Mutating a nanobody against a Microlunatus oxidase-domain protein

The target is a Microlunatus protein annotated as containing a putative pyridoxamine 5'-phosphate oxidase domain. The binder is a nanobody, numbered sequentially along its chain rather than by an antibody scheme.

Target sequence: MTAHDYWLAMSRGAKIVELDRAESLRLLAAKKVGRLAFVHDGAPTVMPMNFTLAGDRIVFRTLAHGSGARAVDNPVAFEVDDIDDFLEAGWSVVVNGTAELLTEEELNQLREHAPEPWAEGPRTLFIAIPMDQVSGRQLVPR

Starting nanobody: QVQLVETGGGLVQPGGSLRLSCTASGFSIKLFAMTWYRQAPGKQRELVAVILASGKETNYTDSVRGRFTISRDNTKNMVYLQMNSLKPEDTAVYYCNVQGSDSWGQGTQVTVSS

Predicted starting complex, target first:
Amino acid sequence: MTAHDYWLAMSRGAKIVELDRAESLRLLAAKKVGRLAFVHDGAPTVMPMNFTLAGDRIVFRTLAHGSGARAVDNPVAFEVDDIDDFLEAGWSVVVNGTAELLTEEELNQLREHAPEPWAEGPRTLFIAIPMDQVSGRQLVPR
Amino acid sequence: QVQLVETGGGLVQPGGSLRLSCTASGFSIKLFAMTWYRQAPGKQRELVAVILASGKETNYTDSVRGRFTISRDNTKNMVYLQMNSLKPEDTAVYYCNVQGSDSWGQGTQVTVSS
């Protein structure tokens, strides 16, 4: 065993394995909360968001005067994970896309077909992220 | 009233097949990703399969891949789970759900036993 092998054997860090699109989407579908990453006033910002998969897109709400509204028409990342620090195991999925405001027609369709009335106030915005760029990573114990 | 009603469960021998149906009422499934979950006694509810609104993308947990098939019929407001090559470890109550929803039906019991 070389010194290099000895250091690797002492490592307790998880091995990272890339997931394909289909597995990443399955993992994403199992969660209700993700993190929106976007640029606000020249700085990266991350906010937690409840989301749903509607129209084959990630859909979430934000307040019109909130910082999340600044994501509209800009490149964003949406990240969802489930990581156990003790086991050093879990997964992370990132969707990259351009945040798009739902049109009034799209919003009316969503309201008509939703299983529950969504809580919204007079300044609620509904935003979608197309799932064209999906990447997933799995953390497996060594 | 919004409801998801699961049917098609039962007692089956190992290696057998069952087809589960989920009927949605009070809303339309056509815009939403739909899921099947299962819960065995003493265990947490686990996602088994997902199908996106378009029906073009599906996936499964590893233990059922190749044996189970999720499908949807948006015109009938229904979701299905075809279960083949059933094993005793598939014994559970099965639930369909709208992705991201906290509203659950009664589920349907699947028991795989000799």

The site spans two helical stretches of the target, around R21 to A30 and E106 to H113, along with the strand from F51 to A54 and the loop residues K31, K32, G55 and D56. Every structure and effect described here is computed, and no binding has been measured. Each mutant is compared with the parent, meaning the best design up to that point.

What happens when F27D in CDR1, L52M in CDR2 and S101L in CDR3 are made together? The mutant is predicted to bind better and becomes the parent. Binder position 27 shifts from target P115 to H113 and A114. The longer, flexible M52 keeps the leucine's contact with target D56 and also reaches L53. Where S101 only grazed target K32 and E116, L101 rests against P115 and P117. Elsewhere, binder S28 gives up a hydrogen bond to target H113, and binder E57 no longer sits near the like-charged target D56. Added nonpolar packing may help, but no single mutation can take the credit.

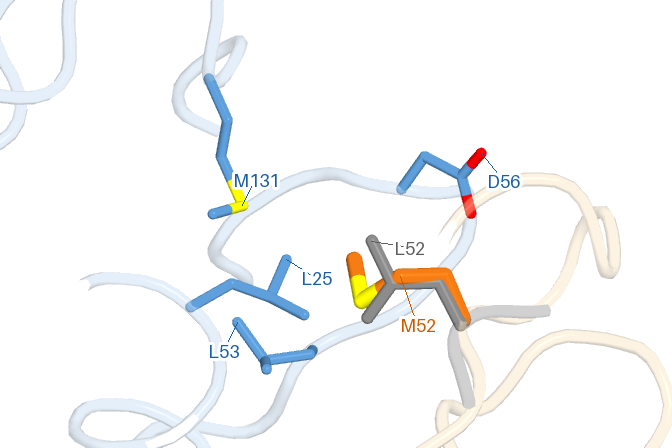
L52M beside target L25, L53, D56 and M131, with the old side chain in gray, the new one in orange and target residues in blue. Only one of the repeated predictions is pictured each time, with dashes for its possible hydrogen bonds; the discussion ignores those that don't recur across predictions.

How does G100R in CDR3 fare? Predicted binding is greatly reduced. The parent's glycine lies just within reach of target K32, F51 and T52, and the mutant has no reliable pose from which to read new contacts. A long, charged arginine probably lacks room so near the strand.

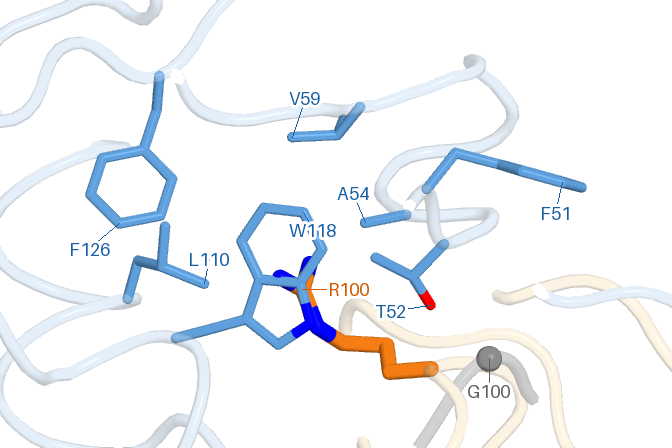
G100R with target residues including F51, T52, L110 and W118.

What does S54F do in CDR2? It brings a large predicted loss. Binder S54 hydrogen bonds to target D56 through both backbone and side chain. Phenylalanine has no hydroxyl to offer and would put a bulky ring near a carboxylate, which may be why no convincing complex emerges.

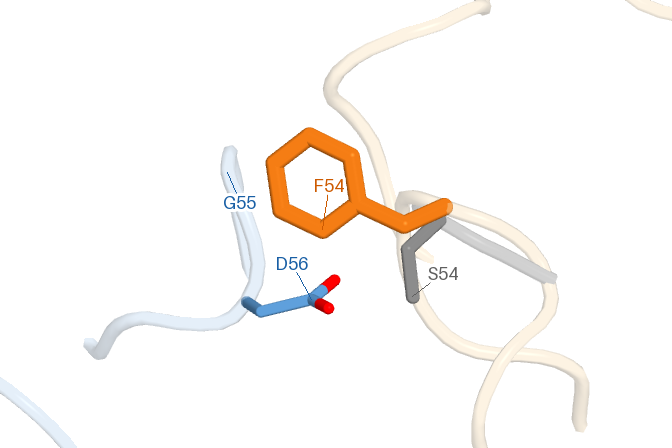
S54F beside target G55 and D56.

And Q99L in CDR3? This mutant comes out far behind in the prediction. Binder Q99 packs against target A29 and L53 and hydrogen bonds to T52 and to the backbones of K31 and L53. Leucine could supply packing, but its side chain forms no hydrogen bonds. The mutant's placement is uncertain, plausibly because that polar network anchors the loop.

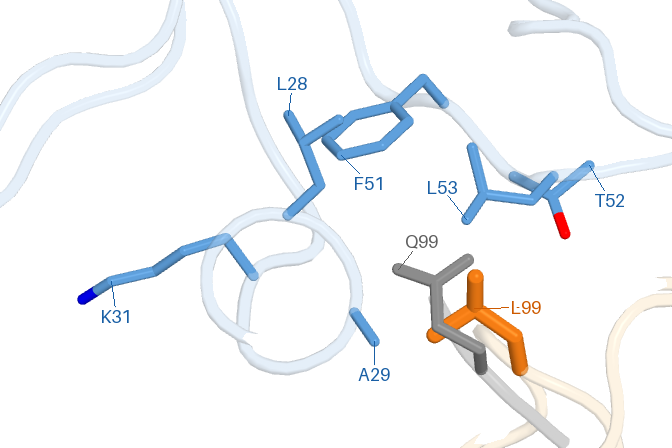
Q99L among target L28, A29, K31, F51, T52 and L53.

What is the effect of D102S, also in CDR3? The mutant is predicted to bind much worse, with no dependable pose. Binder D102 forms a salt bridge with target K32 in the starting design but only brushes it in this parent. Serine is shorter and uncharged, yet so faint a contact does not explain the size of the loss.

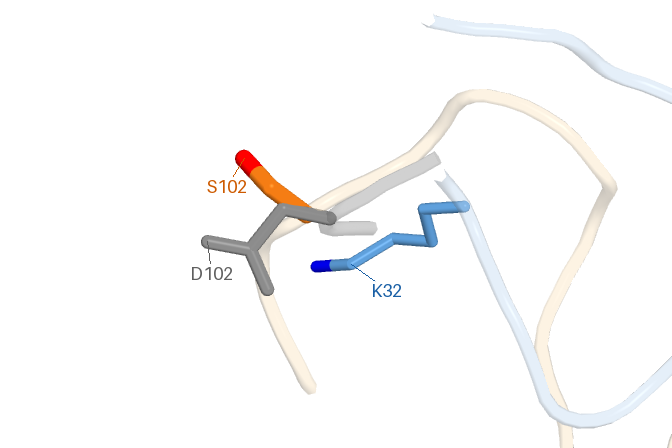
D102S beside target K32.

How does L31F in CDR1 compare? It outperforms the parent in silico and is carried forward. The leucine packs against target Q109 and makes a backbone hydrogen bond with G55. Phenylalanine keeps both and adds packing with target A54, G55, E106 and L110, so its broad ring seems to fill the space between strand and helix more fully. Binder V2 and D27 also gain contact with target H113 and E112, respectively.

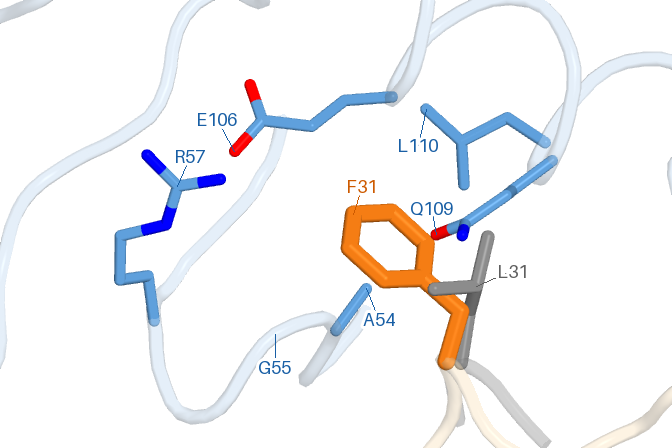
L31F with target A54, G55, R57, E106, Q109 and L110.

What does G100R do now that the parent carries F31? The predicted loss is again large, and the pose again unresolved. Binder G100 still skims target K32, F51 and T52. The same result in two parents suggests that this spot needs glycine's small size or backbone freedom.

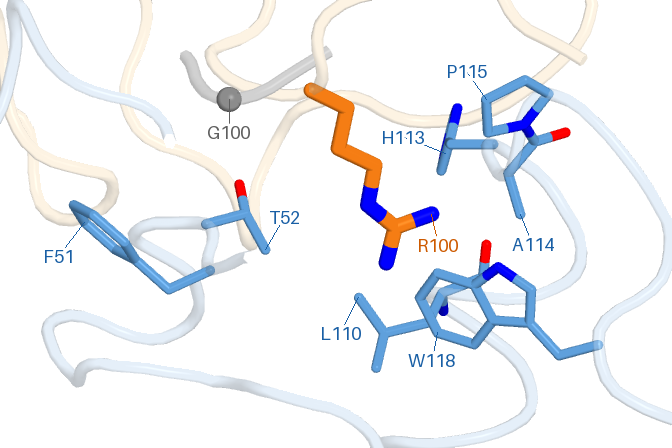
G100R with target residues including F51, T52, H113 and P115.

How about S54H in CDR2? It underperforms badly in silico and yields no trustworthy pose. Unlike phenylalanine, histidine can form hydrogen bonds, but its ring is unlikely to reproduce serine's short reach to target D56. Size and geometry therefore seem to matter as well as polarity.

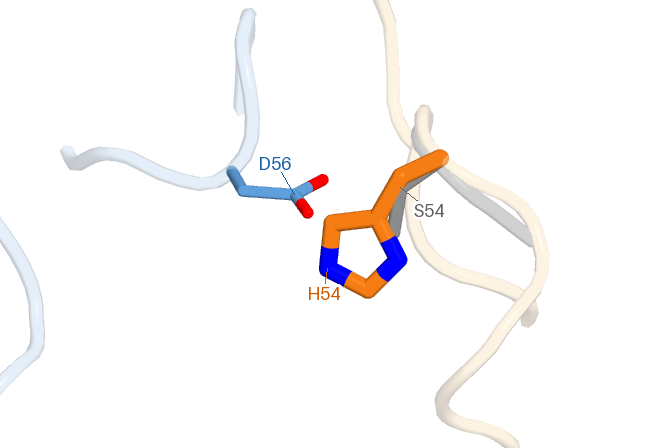
S54H beside target D56.

What follows from F31Y in CDR1? Predicted binding falls sharply. Tyrosine adds only a hydroxyl to the ring that lies against target A54, G55, E106, Q109 and L110. The hydroxyl may be crowded or buried without a partner, though the mutant's pose is too uncertain to tell.

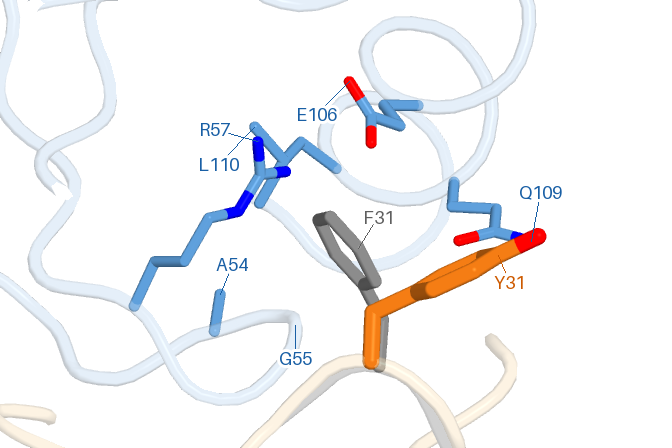
F31Y with target A54, G55, R57, E106, Q109 and L110.

What if CDR1 takes I29N, F31Q and T35N at once? The trio comes out well behind in the prediction, without a settled pose. Binder I29 and T35 make only marginal contact with target H113 and A29, respectively, whereas F31 is extensively packed. Trading that ring for a polar amide is a likely cause, but the two asparagines could also disturb the nanobody's own structure.

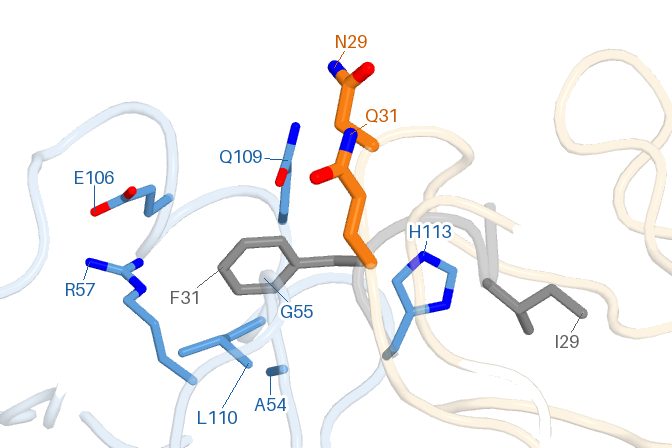
F31Q and I29N with target residues including A54, Q109, L110 and H113.

How do S28N in CDR1 and S54K and E57Q in CDR2 fare together? They produce a large predicted loss and leave the complex poorly defined. Binder S28 bonds to target H113 through its backbone, which asparagine could in principle preserve. S54K replaces the hydroxyl that bonds to target D56 with a long side chain, and E57Q removes the charge behind a salt bridge with target R21. Either could be responsible, and the effects cannot be separated.

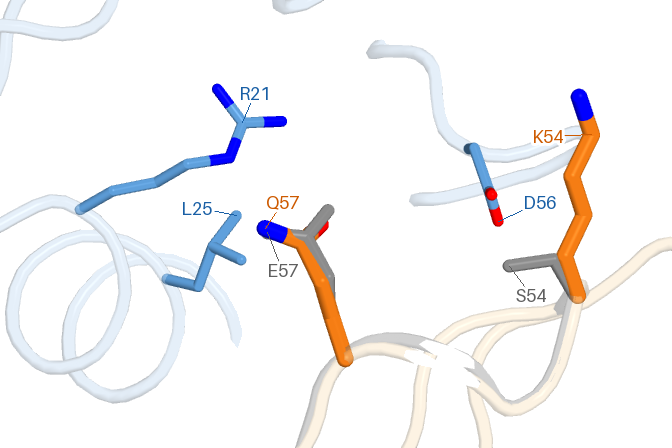
E57Q and S54K with target R21, L25 and D56.

What comes of D27E in CDR1, N59V in CDR2 and D102M in CDR3? Predicted binding is essentially unchanged, so the parent stays. Binder E27 keeps the contact with target E112, no longer with closely apposed charges, and adds H113. V59 gives up asparagine's hydrogen bonds to target E23 and the A22 backbone, but packs against A22, L25 and R26. M102 replaces this parent's salt bridge to target K32 with packing, and binder Q99 gains a hydrogen bond to the backbone of target A29. Gains and losses may cancel, but in this combination position 102 can do without its charge.

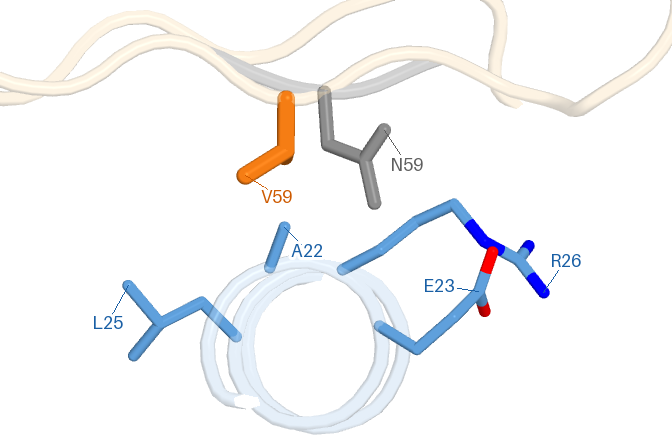
N59V with target A22, E23, L25 and R26.

What does L101H do in CDR3? The mutant is predicted to bind far worse and cannot be placed reliably. In this parent, binder L101 has only a glancing contact with target H113. A more polar ring might alter the loop's shape, but the contacts offer no clear explanation.

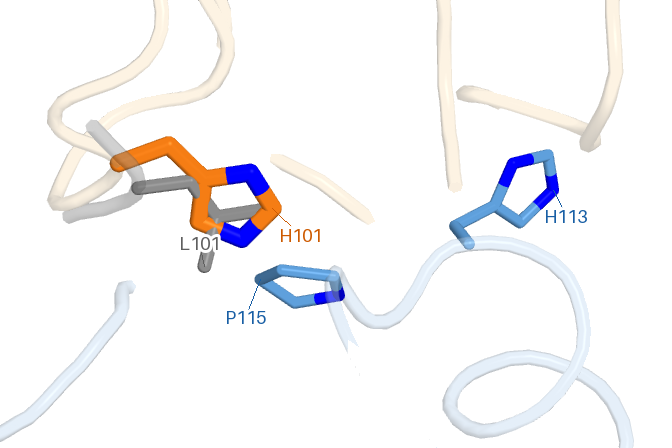
L101H beside target H113 and P115.

And A53Q in CDR2? Predicted binding is strongly reduced, with no credible pose. Binder A53 hydrogen bonds to target D56 through its backbone, which glutamine also has. The trouble is thus more likely the added bulk, which could push this turn away from the target.

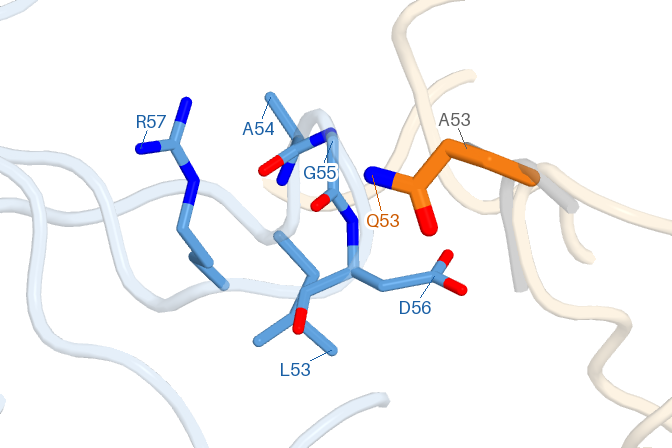
A53Q with target L53, A54, G55, D56 and R57.

How does N59S in CDR2 turn out? It gives a predicted gain and becomes the parent. Serine keeps asparagine's hydrogen bond to the backbone of target A22 and its packing with A22 and R26, but drops the bond to E23. In the nanobody framework, L47 gains contact with target A29 and the Y60 backbone bonds to target R26, while R65 loses its salt bridge with target E23. The smaller side chain may let this face settle better against the helix.

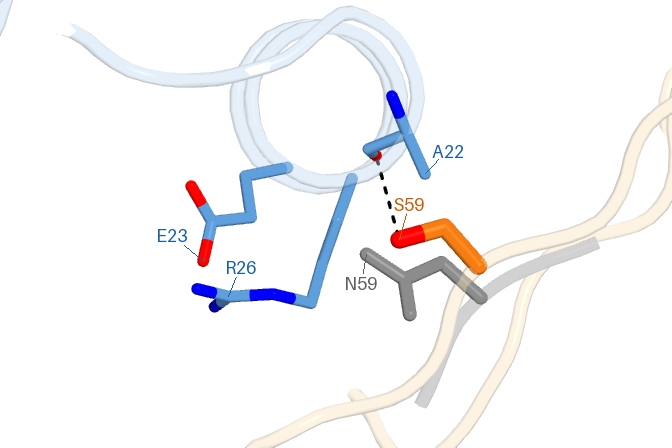
N59S with target A22, E23 and R26.

What happens with S28N, F31K and F32I in CDR1? The mutant falls far behind in the prediction, and its pose is unclear. Binder S28 contributes its backbone bond to target H113. The ring of binder F31 now reaches target L102 as well as its earlier partners, and F32 lies against target A54, L110 and H113. Replacing both rings with a charged lysine and a smaller isoleucine probably undoes this packing, though no one mutation is isolated.

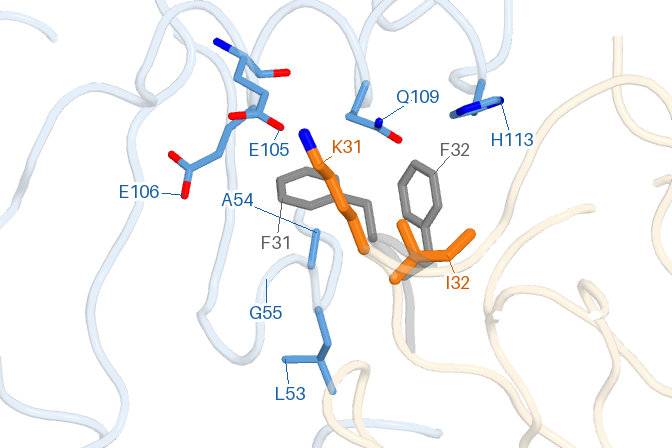
F31K and F32I with target residues including A54, G55, E106, Q109 and H113.

The best design overall carries F27D, L31F, L52M, N59S and S101L. It is predicted to bind much better than the starting nanobody, and its interface is modelled with confidence.

Its sequence: QVQLVETGGGLVQPGGSLRLSCTASGDSIKFFAMTWYRQAPGKQRELVAVIMASGKETSYTDSVRGRFTISRDNTKNMVYLQMNSLKPEDTAVYYCNVQGLDSWGQGTQVTVSS

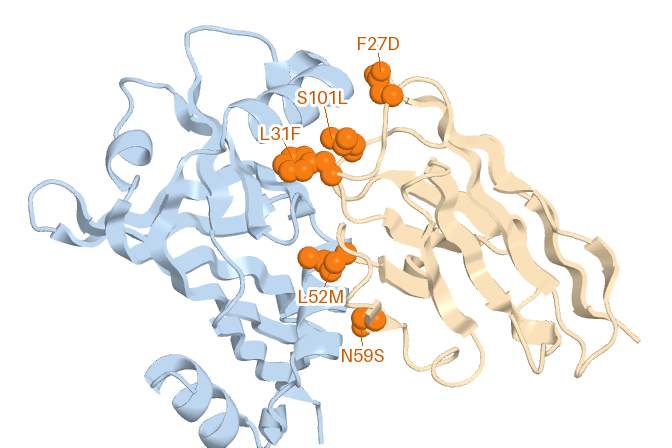
The final complex, with the target in pale blue, the binder in pale orange and the side chains that differ from the start as orange spheres.

For this target, the predictions favor nonpolar packing beside precisely placed hydrogen bonds. Binder positions 31 and 32 cover the patch around target A54 and L110, and phenylalanine is the best residue tried at 31. Along the target strand, binder A33 pairs with the backbone of L53, M52 packs against that residue, and position 99 calls for glutamine's hydrogen bonds. Small residues suit binder positions 53 and 54 beside target D56. At the first target helix, serine is favored at binder position 59, and E57 supplies a salt bridge to target R21.

The predictions argue against bulk at binder positions 53, 54 and 100, leucine at 99, and tyrosine at 31, with weaker evidence against glutamine or lysine there. They also disfavor L101H and D102S, so a residue that makes little contact is not necessarily free to change.